# Designing a minibinder against a DUF937 domain-containing protein

The target is a DUF937 domain-containing protein from Micromonosporaceae.

Target sequence: MDLNQIMKLAQDPQMQQLLKGLLGQISKGGGQPNLQGLVNQLQGAGMGDQVQSWVQQGPNQPVSGKQIQDALGTGALDQLASQAGMPPEKAADDLAEVLPVIVDKATPQGQLPTPAPPGTDIDGLLKQLLGGLSQPKS

Starting binder sequence: SSPEEEAEKRRLERIMMGILMELMATIALIVIYMIKGGASDEEIQELAERAERLLDRFEEVLRRRDN

The two are predicted to dock like this:
Amino acid sequence: MDLNQIMKLAQDPQMQQLLKGLLGQISKGGGQPNLQGLVNQLQGAGMGDQVQSWVQQGPNQPVSGKQIQDALGTGALDQLASQAGMPPEKAADDLAEVLPVIVDKATPQGQLPTPAPPGTDIDGLLKQLLGGLSQPKS
Amino acid sequence: SSPEEEAEKRRLERIMMGILMELMATIALIVIYMIKGGASDEEIQELAERAERLLDRFEEVLRRRDN
Repeated sequence: MDLNQIMKLAQDPQMQQLLKGLLGQISKGGGQPNLQGLVNQLQGAGMGDQVQSWVQQGPNQPVSGKQIQDALGTGALDQLASQAGMPPEKAADDLAEVLPVIVDKATPQGQLPTPAPPGTDIDGLLKQLLGGLSQPKS
Repeated sequence: SSPEEEAEKRRLERIMMGILMELMATIALIVIYMIKGGASDEEIQELAERAERLLDRFEEVLRRRDN
């Protein structure tokens, strides 16, 4: 999936609402430690190798919509799907397709940015990831 | 449509691509922190708020292109 295909997908109102729902769940201040809990559930559901492959050099190992559904649980997935106006299975399938591609495109060298100490370099890290996305054809 | 209208649509699409790349970088950083750790809950929440604003901007430019 290339940037033009991602651009077409981002114009889909259902995808826009799915992403808004996901980001809203992350940005809510009342859901601590929900972000780490979501990552732990994905890793604990046997997708640890798959999520690591997204940030490593080489081909992404795929995840299925069912694996996303099992990792998120029916409550969170149902809420996201309802907000997007789509069936939960489609929401899980769309997330399984999009998340690995976004991370892989942002890390073309296969190395994760080393996080700086808290409060120091988020803008620098974003600039580094944006540089990876902006690479010319190679 | 006129040449002027097509030029404006192409300009808005370039703006949309720029916003999309910033959005993807922001989402990727969130996922990287979720996998590797190293950010506070507040920092991840701020990144998610930034991503929400970027998505809102993308939708607004899209509406301008289509109108």

Every structure and binding effect described here is computed, not measured.

## p.Ile32Val and p.Phe58Asp

With p.Ile32Val and p.Phe58Asp, the first design is expected to be a much weaker binder than its parent, the starting sequence. In the parent, binder Ile32 on helix 1 touches target Leu112, and binder Phe58 on helix 2 lies against target Met7, Ala10 and Gln11. The new complex cannot be modelled reliably. A carboxylate in place of that ring is a plausible cause, although the changes are not separated. Neither is kept.

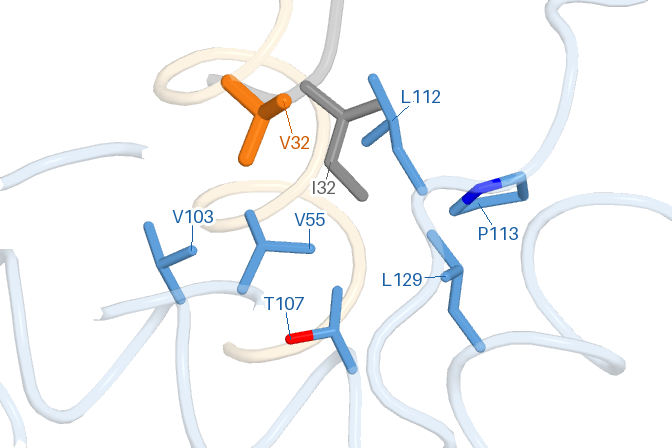
The p.Ile32Val site, with the old side chain in gray, the new one in orange and target residues including Val103 and Leu112 in blue. These views use one predicted model apiece and draw its polar contacts as dashes; a bond that most other predictions lack is treated as absent in the text.

## p.Glu59Gln

On its own, p.Glu59Gln is predicted to leave binding about the same. Binder Glu59 touches target Gln16 and forms a salt bridge with target Lys20, while glutamine hydrogen-bonds to both. The charge therefore seems dispensable. The parent stays.

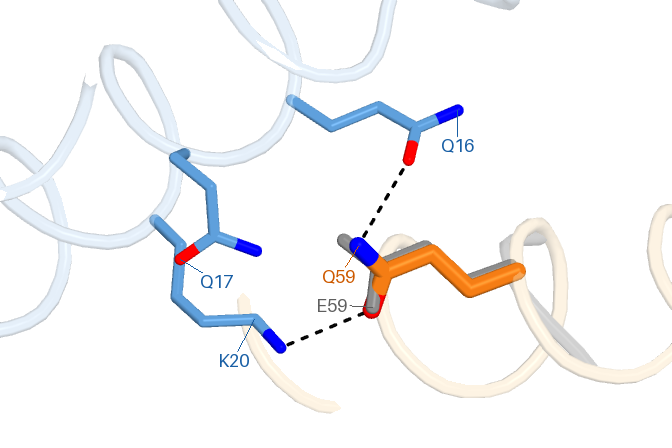
Binder change p.Glu59Gln beside target Gln16, Gln17 and Lys20.

## p.Lys36Asp and p.Phe58Asn

Together, p.Lys36Asp and p.Phe58Asn are predicted to weaken binding greatly and are discarded. In the parent, binder Lys36 reaches target Leu112 and binder Phe58 covers target Met7 and Ala10. No dependable binding geometry emerges for the replacements. Both are short and polar, so either could leave nonpolar surface poorly covered.

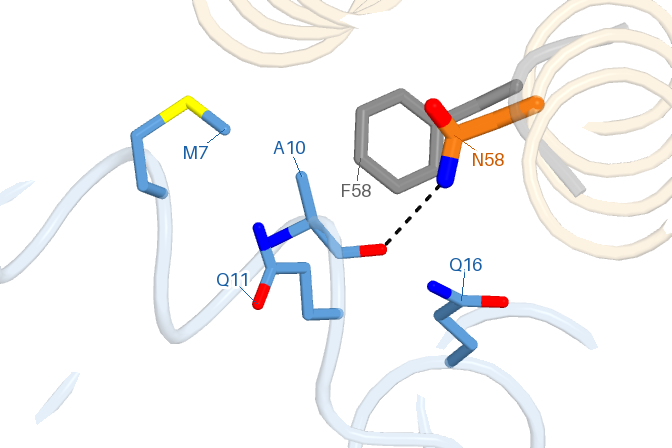
Binder change p.Phe58Asn with target Met7, Ala10, Gln11 and Gln16.

## p.Ala28Trp and p.Arg65Ser

The design carrying p.Ala28Trp and p.Arg65Ser is expected to be a far weaker binder. Binder Ala28 fits against target Ile102 and Val103, and binder Arg65 hydrogen-bonds to target Gln11. After the changes, the binder's placement is uncertain. Tryptophan probably overfills the space of a methyl group, though losing the arginine may contribute. The parent stands.

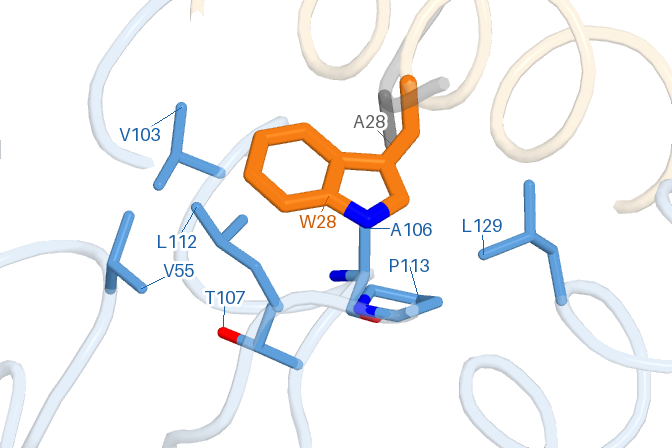
Binder change p.Ala28Trp among target Val103, Ala106, Pro113 and Leu129.

## p.Gln45Phe and p.Glu59Trp

Predicted binding is essentially unchanged by p.Gln45Phe and p.Glu59Trp. Binder position 45 shifts its contact from target Ser27 to Gly29. Binder Trp59 still touches target Gln16 but gives up the salt bridge, and binder Met21 picks up target Leu130. Aromatic bulk seems to buy little at these rather polar sites, and the pair is not kept.

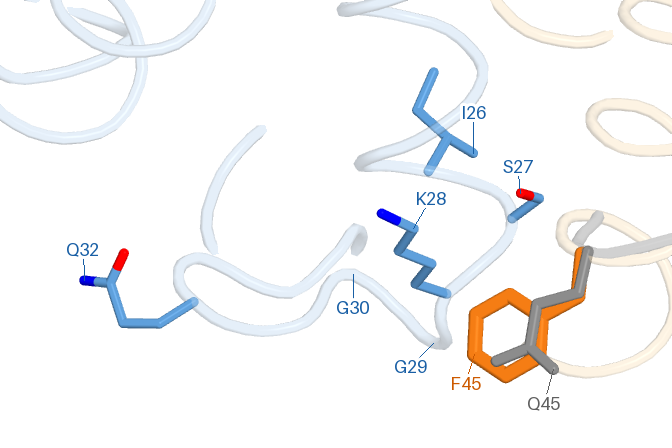
Binder change p.Gln45Phe near target Ser27, Lys28 and Gly29.

## p.Lys36Phe and p.Glu46Arg

Combining p.Lys36Phe and p.Glu46Arg is predicted to strengthen binding. Where binder Lys36, at the end of helix 1, meets only target Leu112, phenylalanine also reaches target Gly48, Val51 and Gln52. Nearby, binder Leu29, Val31 and Tyr33 gain contacts with target Pro113, Val51 and Ile122, respectively.

Binder position 46 has no persistent partner as either glutamate or arginine. That suggests the ring helps by covering a largely nonpolar patch, although no design isolates it. This design becomes the parent.

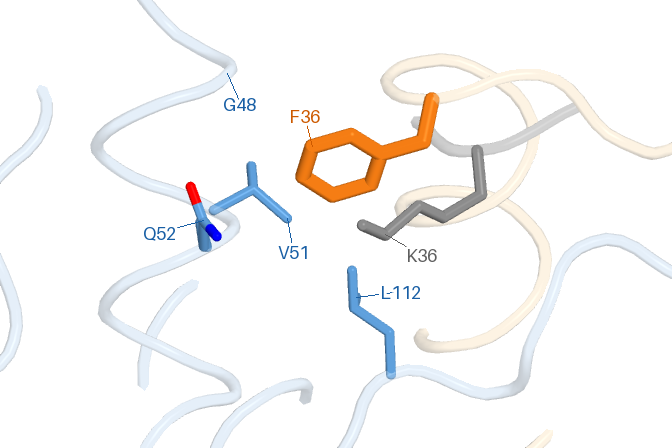
Binder change p.Lys36Phe with target Gly48, Val51, Gln52 and Leu112.

## p.Leu55Asn

The single change p.Leu55Asn is predicted to weaken binding sharply and is dropped. Binder Leu55 on helix 2 nestles among target Gln16, Leu19 and Lys20, whereas the asparagine design finds no convincing fit. The two side chains are similar in size, so the site probably needs a hydrophobic partner for target Leu19 and the aliphatic stems of its neighbours.

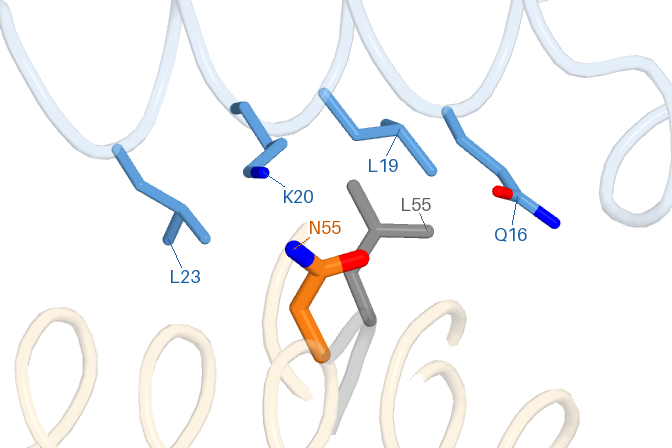
Binder change p.Leu55Asn facing target Gln16, Leu19, Lys20 and Leu23.

## p.Met34Arg and p.Ile44Pro

A weaker binder is expected from p.Met34Arg with p.Ile44Pro. Binder Met34 rests on target Leu38, Val39 and Leu42. Arginine keeps the valine and hydrogen-bonds to target Gln36 but leaves the leucines, and surrounding contacts rearrange, with binder Phe36 losing target Gly48.

Binder position 44 only grazes target Ile26 before and after, but proline could disturb helix 2. Either that or a charge on a hydrophobic patch could explain the result. Neither change is kept.

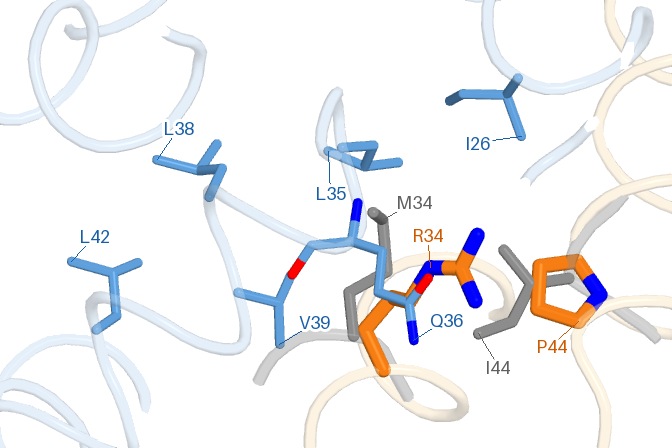
Binder changes p.Met34Arg and p.Ile44Pro with target Ile26, Gln36, Leu38, Val39 and Leu42.

## p.Ile35Val and p.Glu59Gln

With p.Ile35Val and p.Glu59Gln, the design is expected to be a stronger binder. Binder Val35 retains isoleucine's contacts with target Leu42 and Val51 and adds a backbone hydrogen bond to target Gln43. Binder Gln59 trades the salt bridge to target Lys20 for a hydrogen bond to target Gln16.

Since p.Glu59Gln alone is neutral in the starting sequence, valine is the likelier contributor, perhaps letting the helix end settle closer. Both changes pass into the new parent.

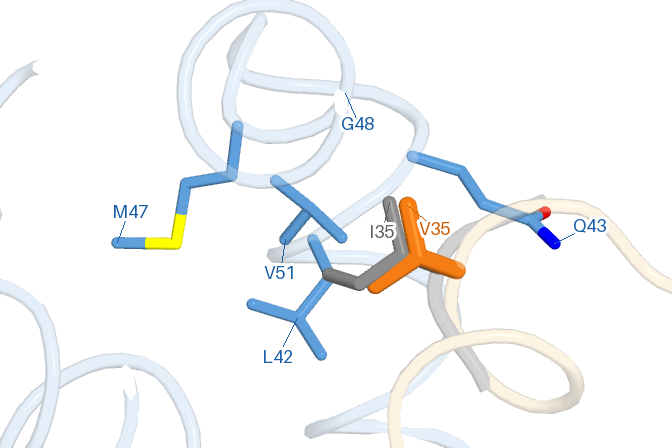
Binder change p.Ile35Val beside target Leu42, Gln43 and Val51.

## p.Glu52Pro

Introducing p.Glu52Pro is predicted to weaken binding. Binder Glu52 leans on target Leu23 and hydrogen-bonds to target Ser27, and proline preserves only the leucine contact. Proline also lacks the amide hydrogen needed in the middle of helix 2, so backbone strain is a likely cost. New contacts from binder Ile30 and Ile32 to target Ile26 and Val103 do not compensate, and the parent stays.

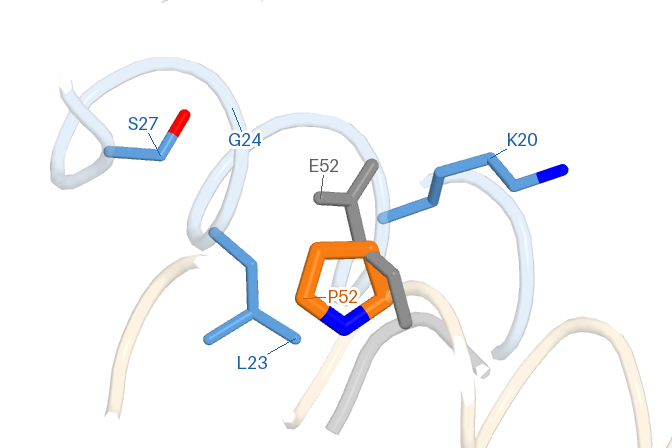
Binder change p.Glu52Pro opposite target Leu23, Gly24 and Ser27.

## p.Glu43Val

The change p.Glu43Val is predicted to strengthen binding. Early in helix 2, binder Glu43 merely brushes target Gly119 and Thr120, whereas valine sits against Ala116 in the same target loop. Binder Tyr33 now meets target Pro113 and hydrogen-bonds to the backbone of target Thr114, while binder Ile32 exchanges target Leu112 for Val103. A small nonpolar side chain apparently lets this proline-rich loop lie against the binder. This design is the new parent.

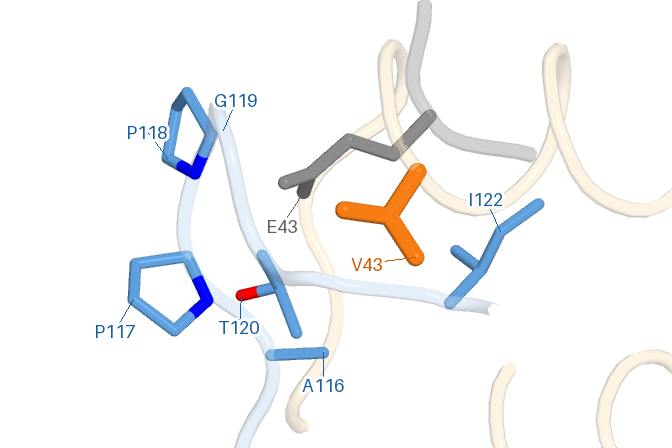
Binder change p.Glu43Val along the target loop containing Ala116, Gly119 and Thr120.

## p.Val31Ile and p.Leu55Asn

Pairing p.Val31Ile with p.Leu55Asn is expected to give a much weaker binder. Binder position 31 keeps target Val103 and swaps target Val51 for Leu99. Binder Asn55 loses target Leu19 and scarcely reaches Gln16 and Lys20, and binder Gln59 loses a hydrogen bond to that lysine. Given its earlier effect alone, p.Leu55Asn could account for the whole loss, leaving the isoleucine hard to judge. Both are dropped.

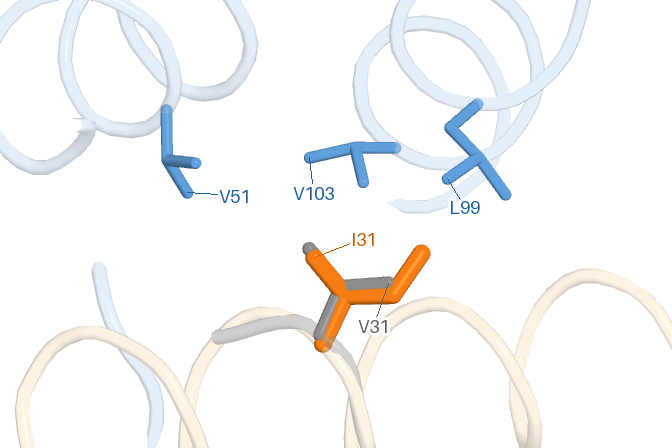
Binder change p.Val31Ile among target Val51, Leu99 and Val103.

## p.Met24Tyr

By itself, p.Met24Tyr is predicted to weaken binding severely. Binder Met24 on helix 1 lies among target Leu3, Ile6, Ile102 and Lys105, bridging segments far apart in sequence. Tyrosine retains only the isoleucines, although binder Leu20 gains target Ala10. A rigid ring with a hydroxyl presumably cannot follow this pocket as flexible methionine does. The parent is retained.

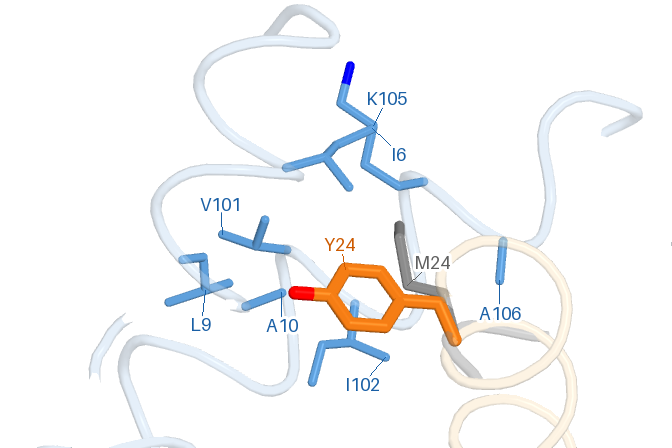
Binder change p.Met24Tyr with target Ile6, Ala10, Ile102 and Lys105.

## p.Leu29Ser and p.Met34Arg

A far weaker binder is expected when p.Leu29Ser accompanies p.Met34Arg. Binder Leu29 engages target Pro113, Leu126 and Leu129, but serine only skims the leucines. Binder Arg34 largely abandons methionine's patch around target Val39, and binder Asp41, Ile44 and Gln45 all lose target Leu35. Both changes put polar groups on hydrophobic surface, so both may contribute. Neither goes forward.

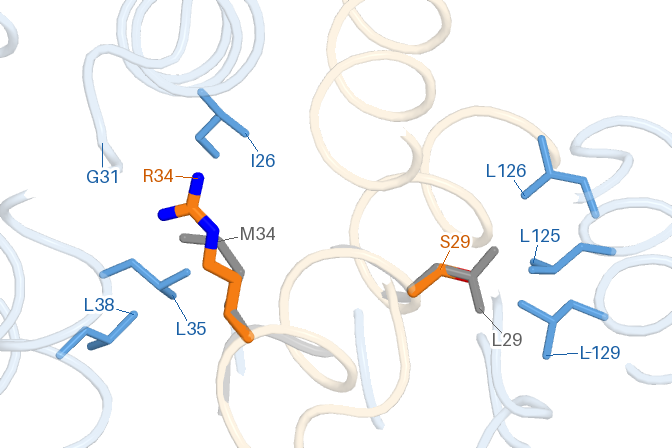
Binder changes p.Met34Arg and p.Leu29Ser with target Leu35, Leu38, Leu126 and Leu129.

## p.Glu49His and p.Leu55Ser

The pair p.Glu49His and p.Leu55Ser is predicted to weaken binding and is set aside. Binder position 49 has only a glancing contact with target Ser27 in either form. Binder Ser55 loses leucine's hold on target Gln16, Leu19 and Lys20, and binder Gln59 loses its hydrogen bonds there. Removing the leucine is the probable cause, though the contacts do not explain why this design suffers less than those with asparagine.

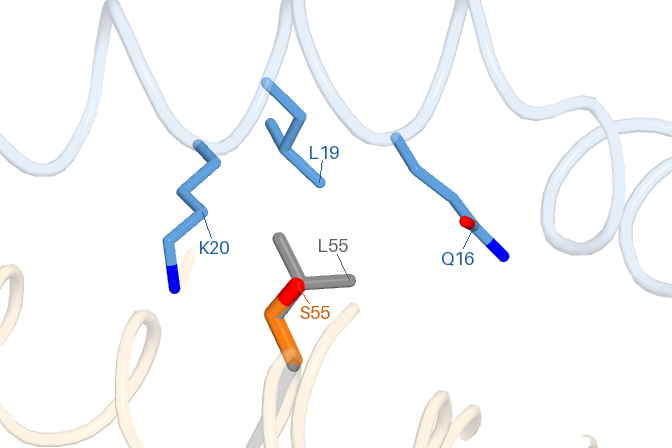
Binder change p.Leu55Ser facing target Gln16, Leu19 and Lys20.

## p.Leu20Val and p.Glu52Leu

With p.Leu20Val and p.Glu52Leu, binding is expected to be comparable to the parent's. Shortening binder Leu20 loosens its contact with target Ile6 and Met7. Binder Leu52 keeps target Leu23 and gains Lys20, but cannot hydrogen-bond to target Ser27. The effects may be small or may cancel. The result fits the idea that proline's cost at binder position 52 comes mainly from the backbone. The parent stays.

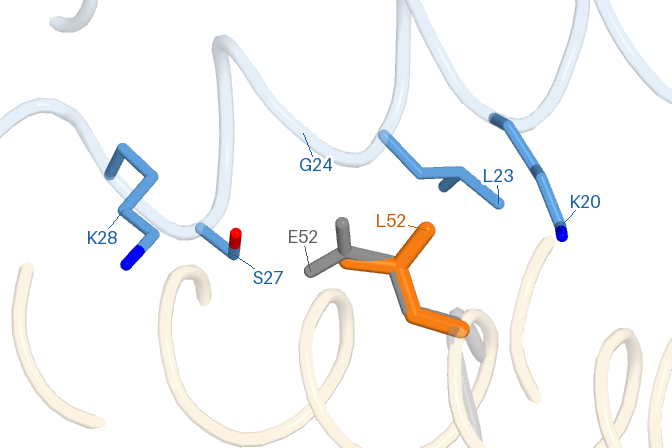
Binder change p.Glu52Leu beside target Lys20, Leu23 and Ser27.

## p.Ile32Leu and p.Phe58His

Making p.Ile32Leu and p.Phe58His together is predicted to weaken binding greatly. Binder Leu32 preserves isoleucine's contacts with target Val55, Val103 and Pro113. Binder His58 keeps target Gln11 and hydrogen-bonds to Gln16 but leaves target Met7 and Ala10. Binder Met16 also loses target Met7 and Gln11, and binder Leu55 loses target Gln16. These losses point toward the more polar ring without proving it responsible. Neither change is kept.

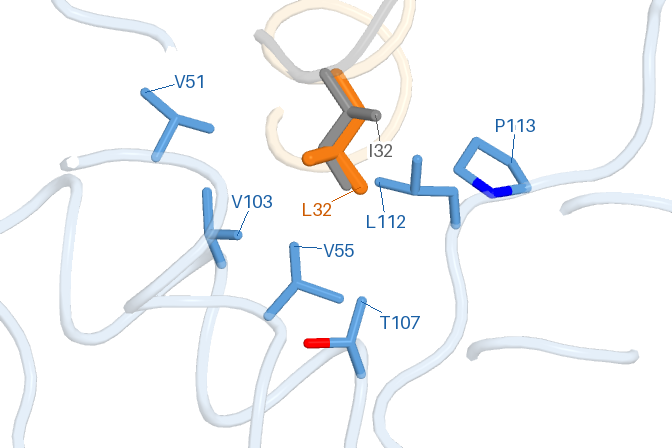
Binder change p.Ile32Leu among target Val55, Val103 and Pro113.

## Combined changes: p.Ile35Val, p.Lys36Phe, p.Glu43Val, p.Glu46Arg and p.Glu59Gln

The best design overall is the parent established by p.Glu43Val. It is expected to be a much stronger binder than the starting sequence, and its interface is modelled with confidence.

Final binder sequence: SSPEEEAEKRRLERIMMGILMELMATIALIVIYMVFGGASDEVIQRLAERAERLLDRFQEVLRRRDN

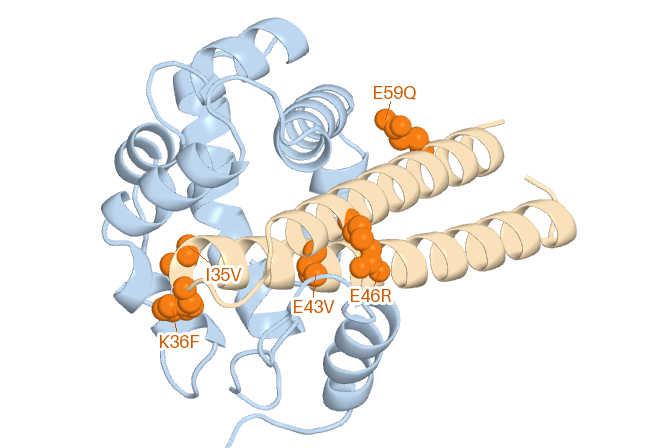
The whole final complex, with the target in pale blue, the binder in pale orange and side chains that differ from the start as orange spheres.

## What this target wants from a binder

The predictions favor a broad hydrophobic surface across both binder helices. On helix 1, that means flexible Met24, small Ala28, aliphatic Leu29, Val31 and Ile32, then Met34, compact Val35 and aromatic Phe36. On helix 2, they favor Val43 against the target loop, with Leu55 and Phe58 covering the target's N-terminal helical region. Single changes support binder positions 24, 43 and 55, while the others rest on contacts and paired changes.

Binder positions 45, 52 and 59 appear more tolerant, and the salt bridge from position 59 seems optional. The predictions disfavor designs with polar or charged replacements at binder positions 29, 34, 55 or 58, large rings at 24 or 28, or proline within helix 2.